User: The target is the stress-response A/B barrel domain-containing protein from Sphingomonadaceae.

Target sequence: MAVVAALGSSIIAGRAIAAGSGGRKQMVHHVFFWMKTPGRWTDVDKLIAGLETLRAIPEIRELRIGVPADTENRSVVDGSYGVSELMVFDTVEDQRRYQDHPIHKRFVESCGELWDRVVVYDSIDV

Starting nanobody, the first parent sequence: QVQLQESGGGLVQAGGSLRLSCAASGSVFSLIFGGWYRQAPGKQREFVAISFLDINVYAGSVKGRFTISRDNAKNTVYLQMNSLEPEDTAVYYCNVKQDGTSYWGQGTQVTVSA

A model of the two together, with the target as the first chain:
Amino acid sequence: MAVVAALGSSIIAGRAIAAGSGGRKQMVHHVFFWMKTPGRWTDVDKLIAGLETLRAIPEIRELRIGVPADTENRSVVDGSYGVSELMVFDTVEDQRRYQDHPIHKRFVESCGELWDRVVVYDSIDV
Amino acid sequence: QVQLQESGGGLVQAGGSLRLSCAASGSVFSLIFGGWYRQAPGKQREFVAISFLDINVYAGSVKGRFTISRDNAKNTVYLQMNSLEPEDTAVYYCNVKQDGTSYWGQGTQVTVSA
């Protein structure tokens, strides 16, 4: 019985408890883009298309690409961004591998001129 | 405003090849993105290949066997499928994006017999 595995680890460097943190606590990488030219749909289309290429990166467990939803205009709702990207990773280290992946670099090279501001919220499951 | 017509599916023996085509018509002004997805019976739809500008990317299971391309003069996206395996059996769907809208074809059946 490999009960010990979880233990030798107590430390498991804070990344993995049972052989890999992907089994217990995932992380969400949630990115919001403000376009240099708001309202130019060809730029929005191009950014969305670029984000779709990231699906080939194996570390990504889930990818959702969106635009501001047409919900009630409330003071706590920030609908000023143009495009959103939500990704799920098994571990923080997988997010780092994603960040360094050649496909991600090509995406930034192809699309980076489309936005003037990016905000990122990285969270880990509780 | 954009209509997609897929063709090229069918029945093929393992090891064979097929070429899928997806012609876009209607109010099409520039295809910078084309994608192929597939869905086997009882499974979720999965990504197969995407062509964006000069970037072509593939699912791990098809890399090296499938090639995506676009002909912008004909507003057509292609998927060349070589070395087909029975596990490639699925309905294949074409996807293009324009004006914030994602357009999908109705699907074409690919069946690979052992």

The structures and the binding effects discussed here all come from computation; none were measured. Take F33→R first. Does this mutation leave binding unchanged?

Model: Counting straight along the nanobody chain, F33 sits in CDR1, where its ring rests against A49 and E52 of the target. No, predicted binding goes down, and by a large margin. The model can't settle on a placement for R33, so there are no new contacts to read. The opposite charge on the target's E52 evidently isn't enough to rescue it; a likely reason is that a long, charged chain is a poor replacement for an aromatic ring beside the small, nonpolar A49. The parent sequence stays as it was.

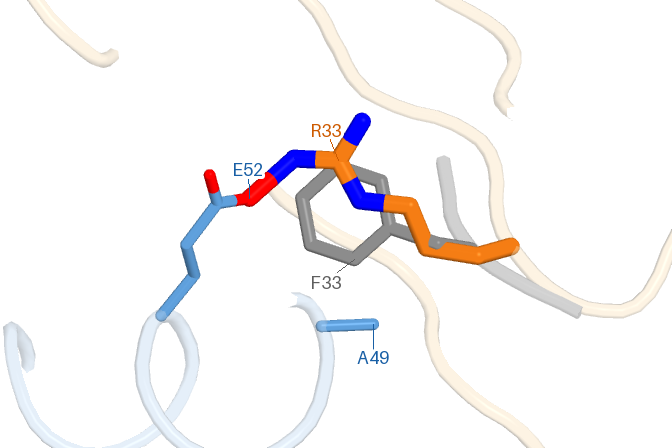
F33→R in close-up, with the old side chain in gray, the new one in orange and the target's A49 and E52 in blue. Only one of the repeated predictions is pictured each time, with dashes for its possible hydrogen bonds; the description keeps to bonds found in a majority of the models.

User: Next, a double mutation: F52→Y + G100→Q. How does this candidate stack up against the parent sequence on binding?

Model: F52, in CDR2, reaches the target's K46, A49, G50, T53 and C111. G100, in CDR3, contributes a hydrogen bond from its backbone to the target's D45. The candidate is predicted to fall far behind the parent, which is kept. Y52 gains a hydrogen bond to the backbone of the target's K46 but loses contact with C111. Q100 keeps the backbone bond to D45 and adds contact with V44, while the binder's I32 lets go of K46. One plausible factor is the polar hydroxyl that Y52 brings into a contact F52 made with a purely nonpolar ring, but the two mutations came together and can't be separated.

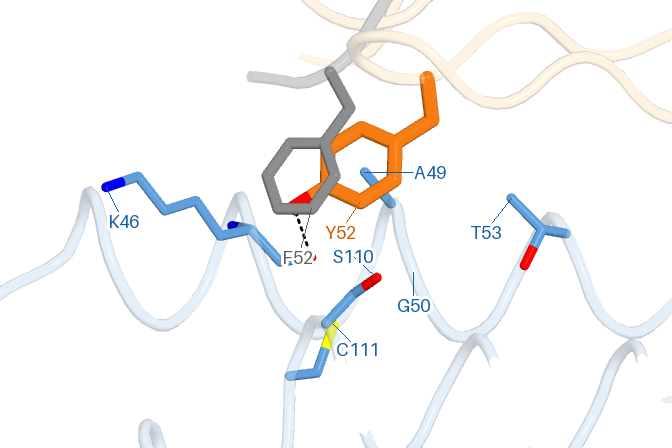
F52→Y in close-up, with the target's K46, A49, G50, T53, S110 and C111.

User: What about F29→W + D54→M? Does it weaken the interaction between the binder and the target?

Model: Neither residue has a lasting contact with the target in the parent: F29 is in CDR1 and D54 in CDR2. Yes, the model expects a weaker interaction, a plain loss rather than a drastic one. W29 and M54 don't establish steady contacts either, so the contacts give no explanation, and nothing shows which mutation is responsible. The parent sequence carries on unchanged.

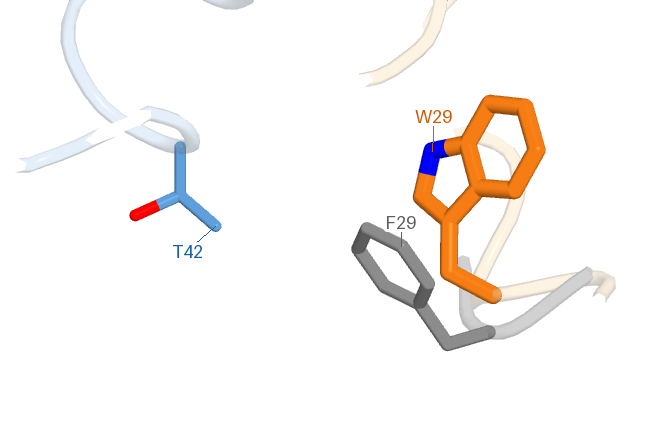
F29→W in close-up, with the target's T42.

User: Back to position 52, this time alone: F52→L. Quick sanity check: gain, loss, or wash?

Model: F52 still has its broad contact with K46, A49, G50, T53 and C111 of the target. Loss, and a large one by prediction. No reliable placement emerges for L52. Leucine is nonpolar too, so greasiness alone doesn't seem to satisfy this site; the smaller side chain, without a flat ring, probably can't cover the same patch. F52 remains in the parent.

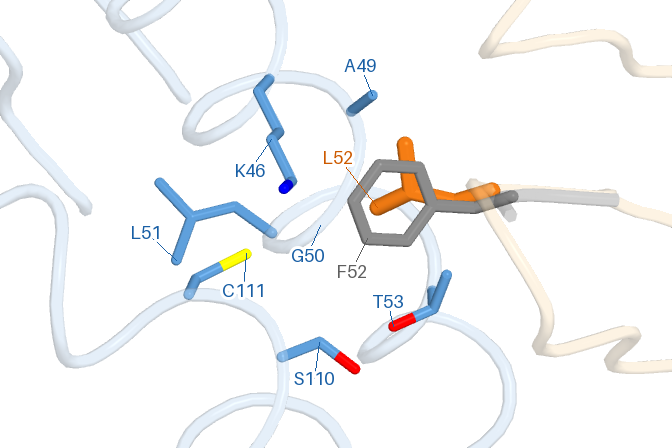
F52→L laid onto the parent's pose, with the target's K46, A49, G50, L51, T53, S110 and C111.

User: Now a very conservative change in CDR2, I50→L. Does it leave binding unchanged?

Model: I50 lies against the target's E52. No, binding is predicted to drop sharply, even though the two side chains have the same atoms in a different arrangement. L50 still lies against E52, so the listed contacts don't account for the result. The difference in branching may matter, but that is only a guess. The parent keeps I50.

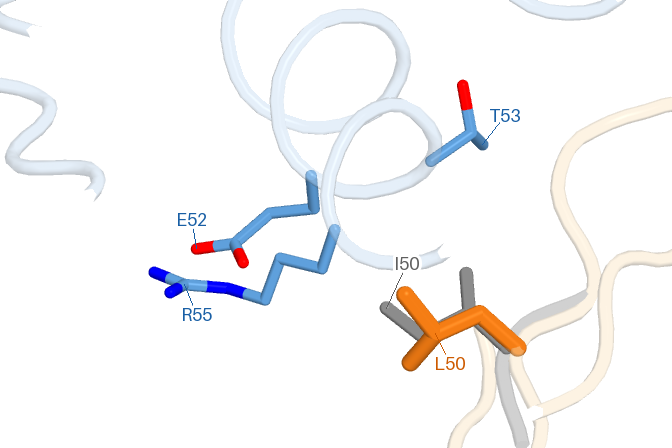
I50→L in close-up, with the target's E52, T53 and R55.

User: Moving to CDR3, how does the K97→W candidate compare with the parent on binding?

Model: K97 rests on the target's E52 and forms a salt bridge with it, positive against negative. The candidate ranks far behind in the predictions, and the parent is retained. The model finds no dependable position for W97. The bulk of the indole ring may be hard to accommodate here, though without a trustworthy pose that stays tentative.

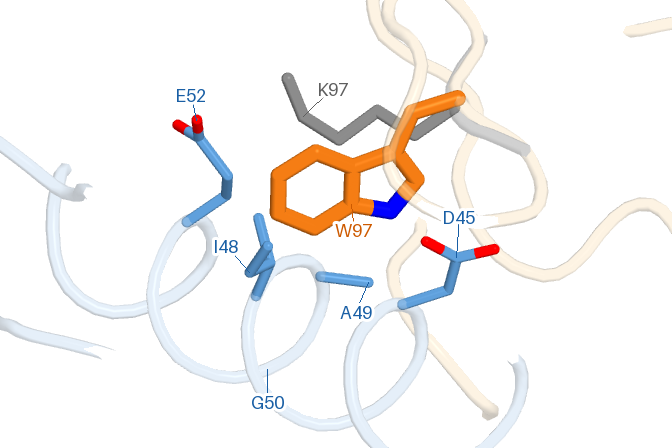
K97→W laid onto the parent's pose, with the target's D45, I48, A49, G50 and E52.

User: And F52→W + K97→Y, which puts different aromatic residues at both positions? Does that weaken the interaction?

Model: The residues being replaced are the ring that covers K46, A49, G50, T53 and C111 of the target, and the lysine paired with its E52. Yes, the interaction is predicted to weaken, plainly but not drastically. On paper the contacts look generous: W52 keeps all of F52's and adds S110, while Y97 touches I48 and E52 and hydrogen-bonds to E52. More contact evidently isn't the same as a better fit, and two large rings may be straining the packing. The pair can't be untangled, and the parent stands.

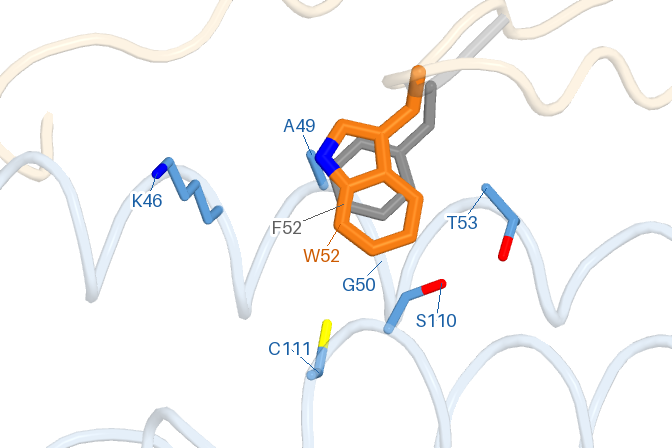
F52→W in close-up, with the target's K46, A49, G50, T53, S110 and C111.

User: Try I32→R + G100→Y. Gain, loss, or wash?

Model: I32, in CDR1, packs against the target's K46, and G100 offers its backbone hydrogen bond to D45. Loss, of moderate size, according to the model. Y100 keeps the backbone bond and reaches W41, V44, I48 and V67 on the target, and the binder's I55 picks up T53. R32, however, only grazes T42 and K46. Placing one positive charge near another, R32 by the target's K46, is a reasonable suspect, but the double mutation doesn't prove it. The parent is still the starting nanobody.

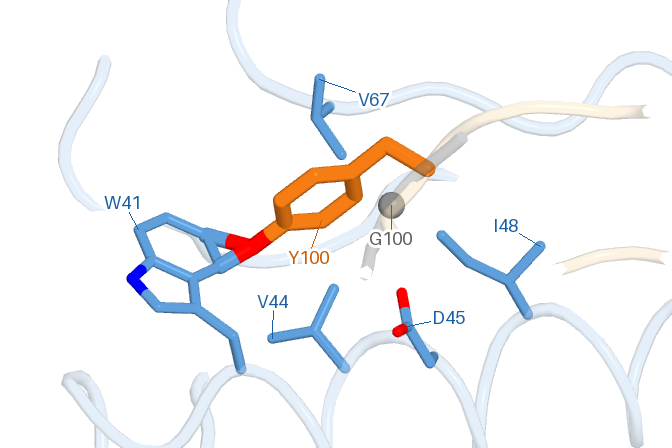
G100→Y in close-up, with the target's W41, V44, D45, I48 and V67.

User: Staying in CDR3, D99→Y + G100→R. Does this leave binding unchanged?

Model: In the parent, D99 and G100 each make a backbone hydrogen bond to the target's D45, but D99 also holds its own negative charge close to that same acidic residue. No, binding is predicted to go up, by a clear margin. Both backbone bonds survive, and R100 now packs on V44 and V67. Removing the clash of like charges at D45 is the likeliest benefit, although R100 may share the credit. Both mutations are carried forward, so the parent sequence now has Y99 and R100.

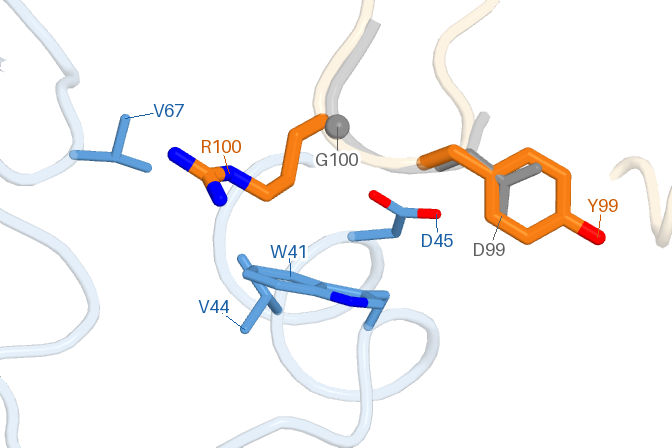
D99→Y + G100→R in close-up, with the target's W41, V44, D45 and V67.

User: On that new parent, how does L53→Y stack up?

Model: L53, in CDR2, has only a light touch on the target's K46 and S110. The candidate is predicted to land far behind. Y53 actually makes firmer contact with K46, so the contacts don't explain the drop. The larger, more polar side chain may cost something elsewhere, but the model doesn't show what. L53 stays.

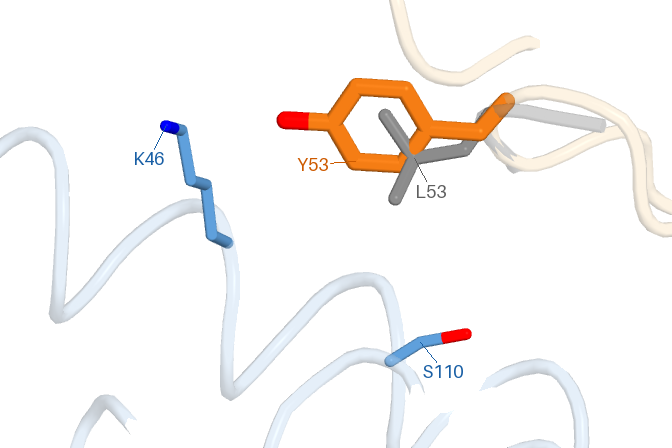
L53→Y in close-up, with the target's K46 and S110.

User: Position 33 again, now F33→Y. Does it weaken the interaction between binder and target?

Model: F33 lies against the target's A49 and E52. No, the interaction is predicted to tighten, a clear improvement. Y33 touches the same two residues, so the aromatic contact is preserved. The added hydroxyl may suit the neighborhood of the polar E52, though no hydrogen bond between them appears in the model. Y33 joins the parent, alongside Y99 and R100.

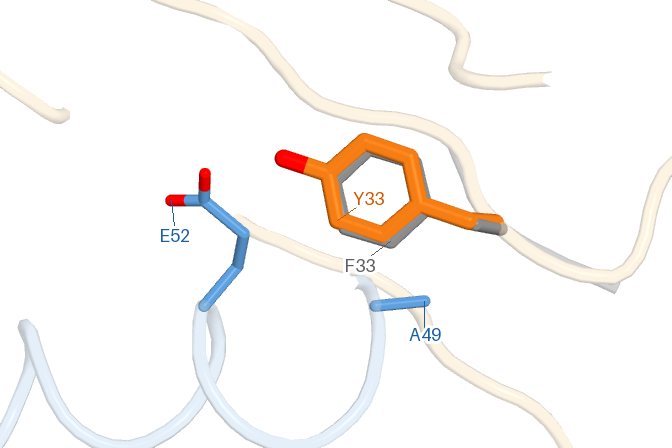
F33→Y in close-up, with the target's A49 and E52.

User: Quick check on V57→T in CDR2: gain, loss, or wash?

Model: V57 packs on T53, A56 and I103 of the target. Loss, and a large one in the predictions. T57 is nearly the same size and still meets A56 and I103, but contact with T53 disappears. Exchanging a methyl group for a hydroxyl beside nonpolar A56 and I103 is probably unfavorable. The parent keeps V57.

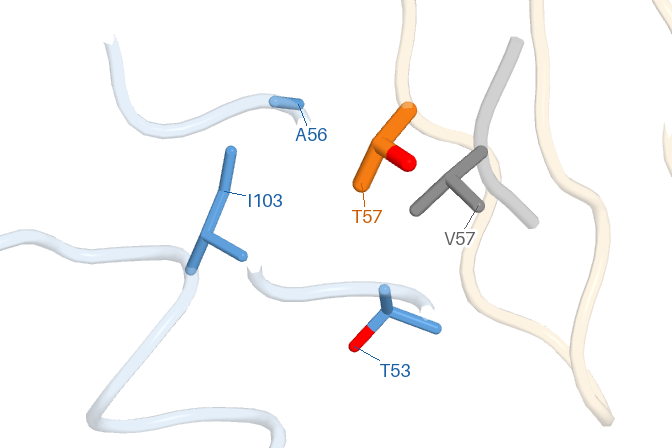
V57→T in close-up, with the target's T53, A56 and I103.

User: Then K97→I. Does binding stay the same?

Model: K97 still packs on the target's E52 and holds its salt bridge there. No, binding is predicted to go up, clearly, despite the loss of that salt bridge. I97 settles on the target's I48 and A49 instead. Around it, the binder's framework residue Y37 gains a hydrogen bond to E52, and Q98 comes to rest on W41. The likely reason is that a compact, nonpolar side chain matches I48 and A49 better than a charged one. I97 is added to the parent.

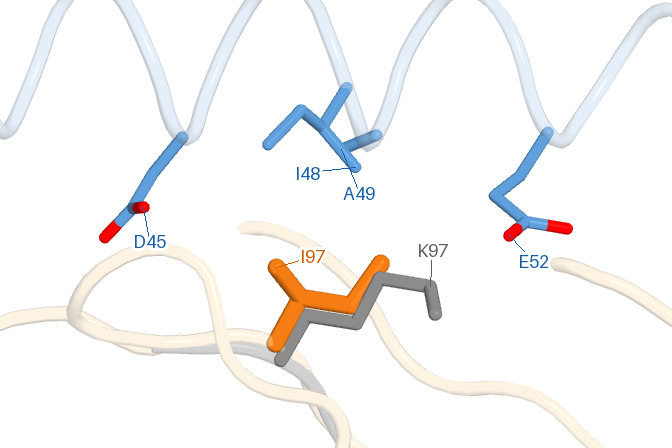
K97→I in close-up, with the target's D45, I48, A49 and E52.

User: How does Y99→H compare with this parent?

Model: Y99 now packs on the target's W41 as well as making its backbone hydrogen bond to D45. The candidate is roughly level in predicted binding. H99 repeats both interactions, and the only listed loss is the contact between the binder's F29 and the target's T42. Histidine is also a flat aromatic ring, which probably explains why it can stand in. With no advantage to adopt, Y99 remains.

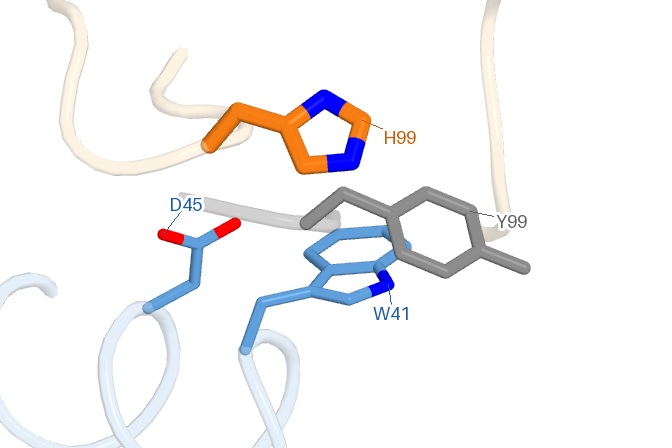
Y99→H in close-up, with the target's W41 and D45.

User: Consider Q98→N + R100→W. Does it weaken the interaction?

Model: Q98 rests on the target's W41, while R100 packs on V44 and V67 and makes a backbone hydrogen bond to D45. Yes, it is predicted to weaken the interaction, by a moderate amount. N98 only skims W41 and D45, plausibly because its side chain is shorter. W100 keeps V44 and the backbone bond but loses V67. The binder's I97 gains D45, and F29 loses T42, a loss that also occurred with H99 at no apparent cost. Which mutation does the harm is unclear, and the parent is unchanged.

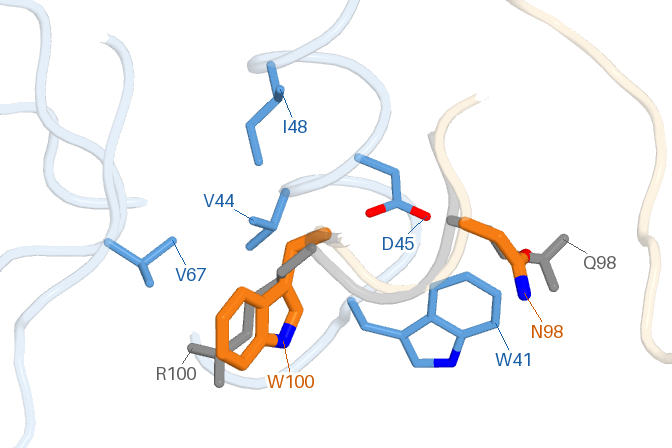
Q98→N + R100→W in close-up, with the target's W41, V44, D45, I48 and V67.

User: And Y33→E + I55→N: gain, loss, or wash?

Model: Y33 packs on the target's A49 and E52, and I55, in CDR2, packs on its R106. Loss, a large one by prediction. Neither E33 nor N55 gets a placement the model can stand behind. E33 would bring a negative charge toward the target's acidic E52, a likely problem, but I55→N may contribute too. Both original residues stay.

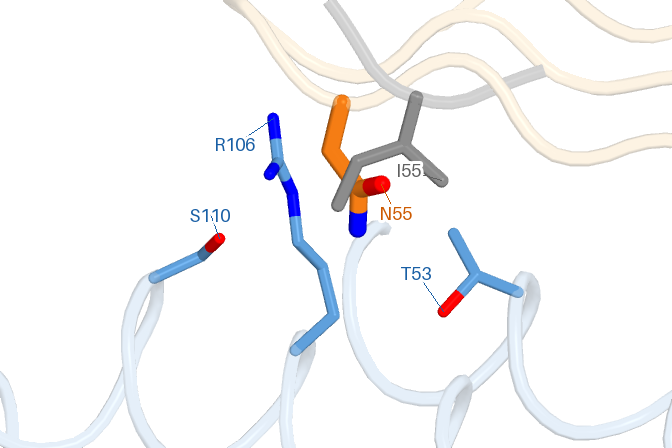
I55→N in close-up, with the target's T53, R106 and S110.

User: So which sequence comes out best overall?

Model: The parent carrying F33→Y, K97→I, D99→Y and G100→R, which is predicted to bind far better than the starting nanobody.

Best sequence: QVQLQESGGGLVQAGGSLRLSCAASGSVFSLIYGGWYRQAPGKQREFVAISFLDINVYAGSVKGRFTISRDNAKNTVYLQMNSLEPEDTAVYYCNVIQYRTSYWGQGTQVTVSA

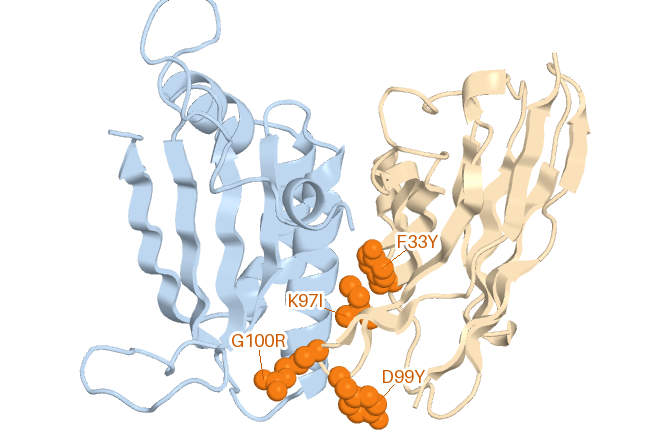
The whole complex, with the target in pale blue, the binder in pale orange and the side chains that differ from the start as orange spheres.

User: What does this target want from a binder?

Model: The predictions favor a mostly nonpolar and aromatic surface laid across the target's helices, with polar groups in a few chosen places.

CDR2 carries much of the interface and tolerates little. Position 52 favors phenylalanine, which covers the target's K46, A49, G50, T53 and C111: leucine alone did far worse, and tyrosine and tryptophan both lost ground in double mutations. Keep isoleucine at 50 and valine at 57, since even close relatives cost a lot. Leave L53 alone as well, although its contacts don't say why. I55 sits on the target's R106, and asparagine there was part of a failed pair.

In CDR1, position 33 wants an uncharged aromatic ring against A49 and E52, with tyrosine predicted to beat phenylalanine. Arginine fared badly there, as did glutamate in its pair. I32 suits K46, and arginine looks doubtful in its place.

In CDR3, position 97 favors compact, nonpolar isoleucine against I48 and A49. Tryptophan did much worse, and the original salt bridge to E52 proved dispensable. Position 99 accepts tyrosine or histidine, both aromatic and resting on W41; an acidic side chain close to D45 is best avoided. R100 is promising beside V44 and V67, but every change at 100 came with another mutation, so that lesson is less secure.

The broader lesson is to match size, shape and charge at each position rather than count contacts: several candidates here kept or gained contacts and were still predicted to bind worse.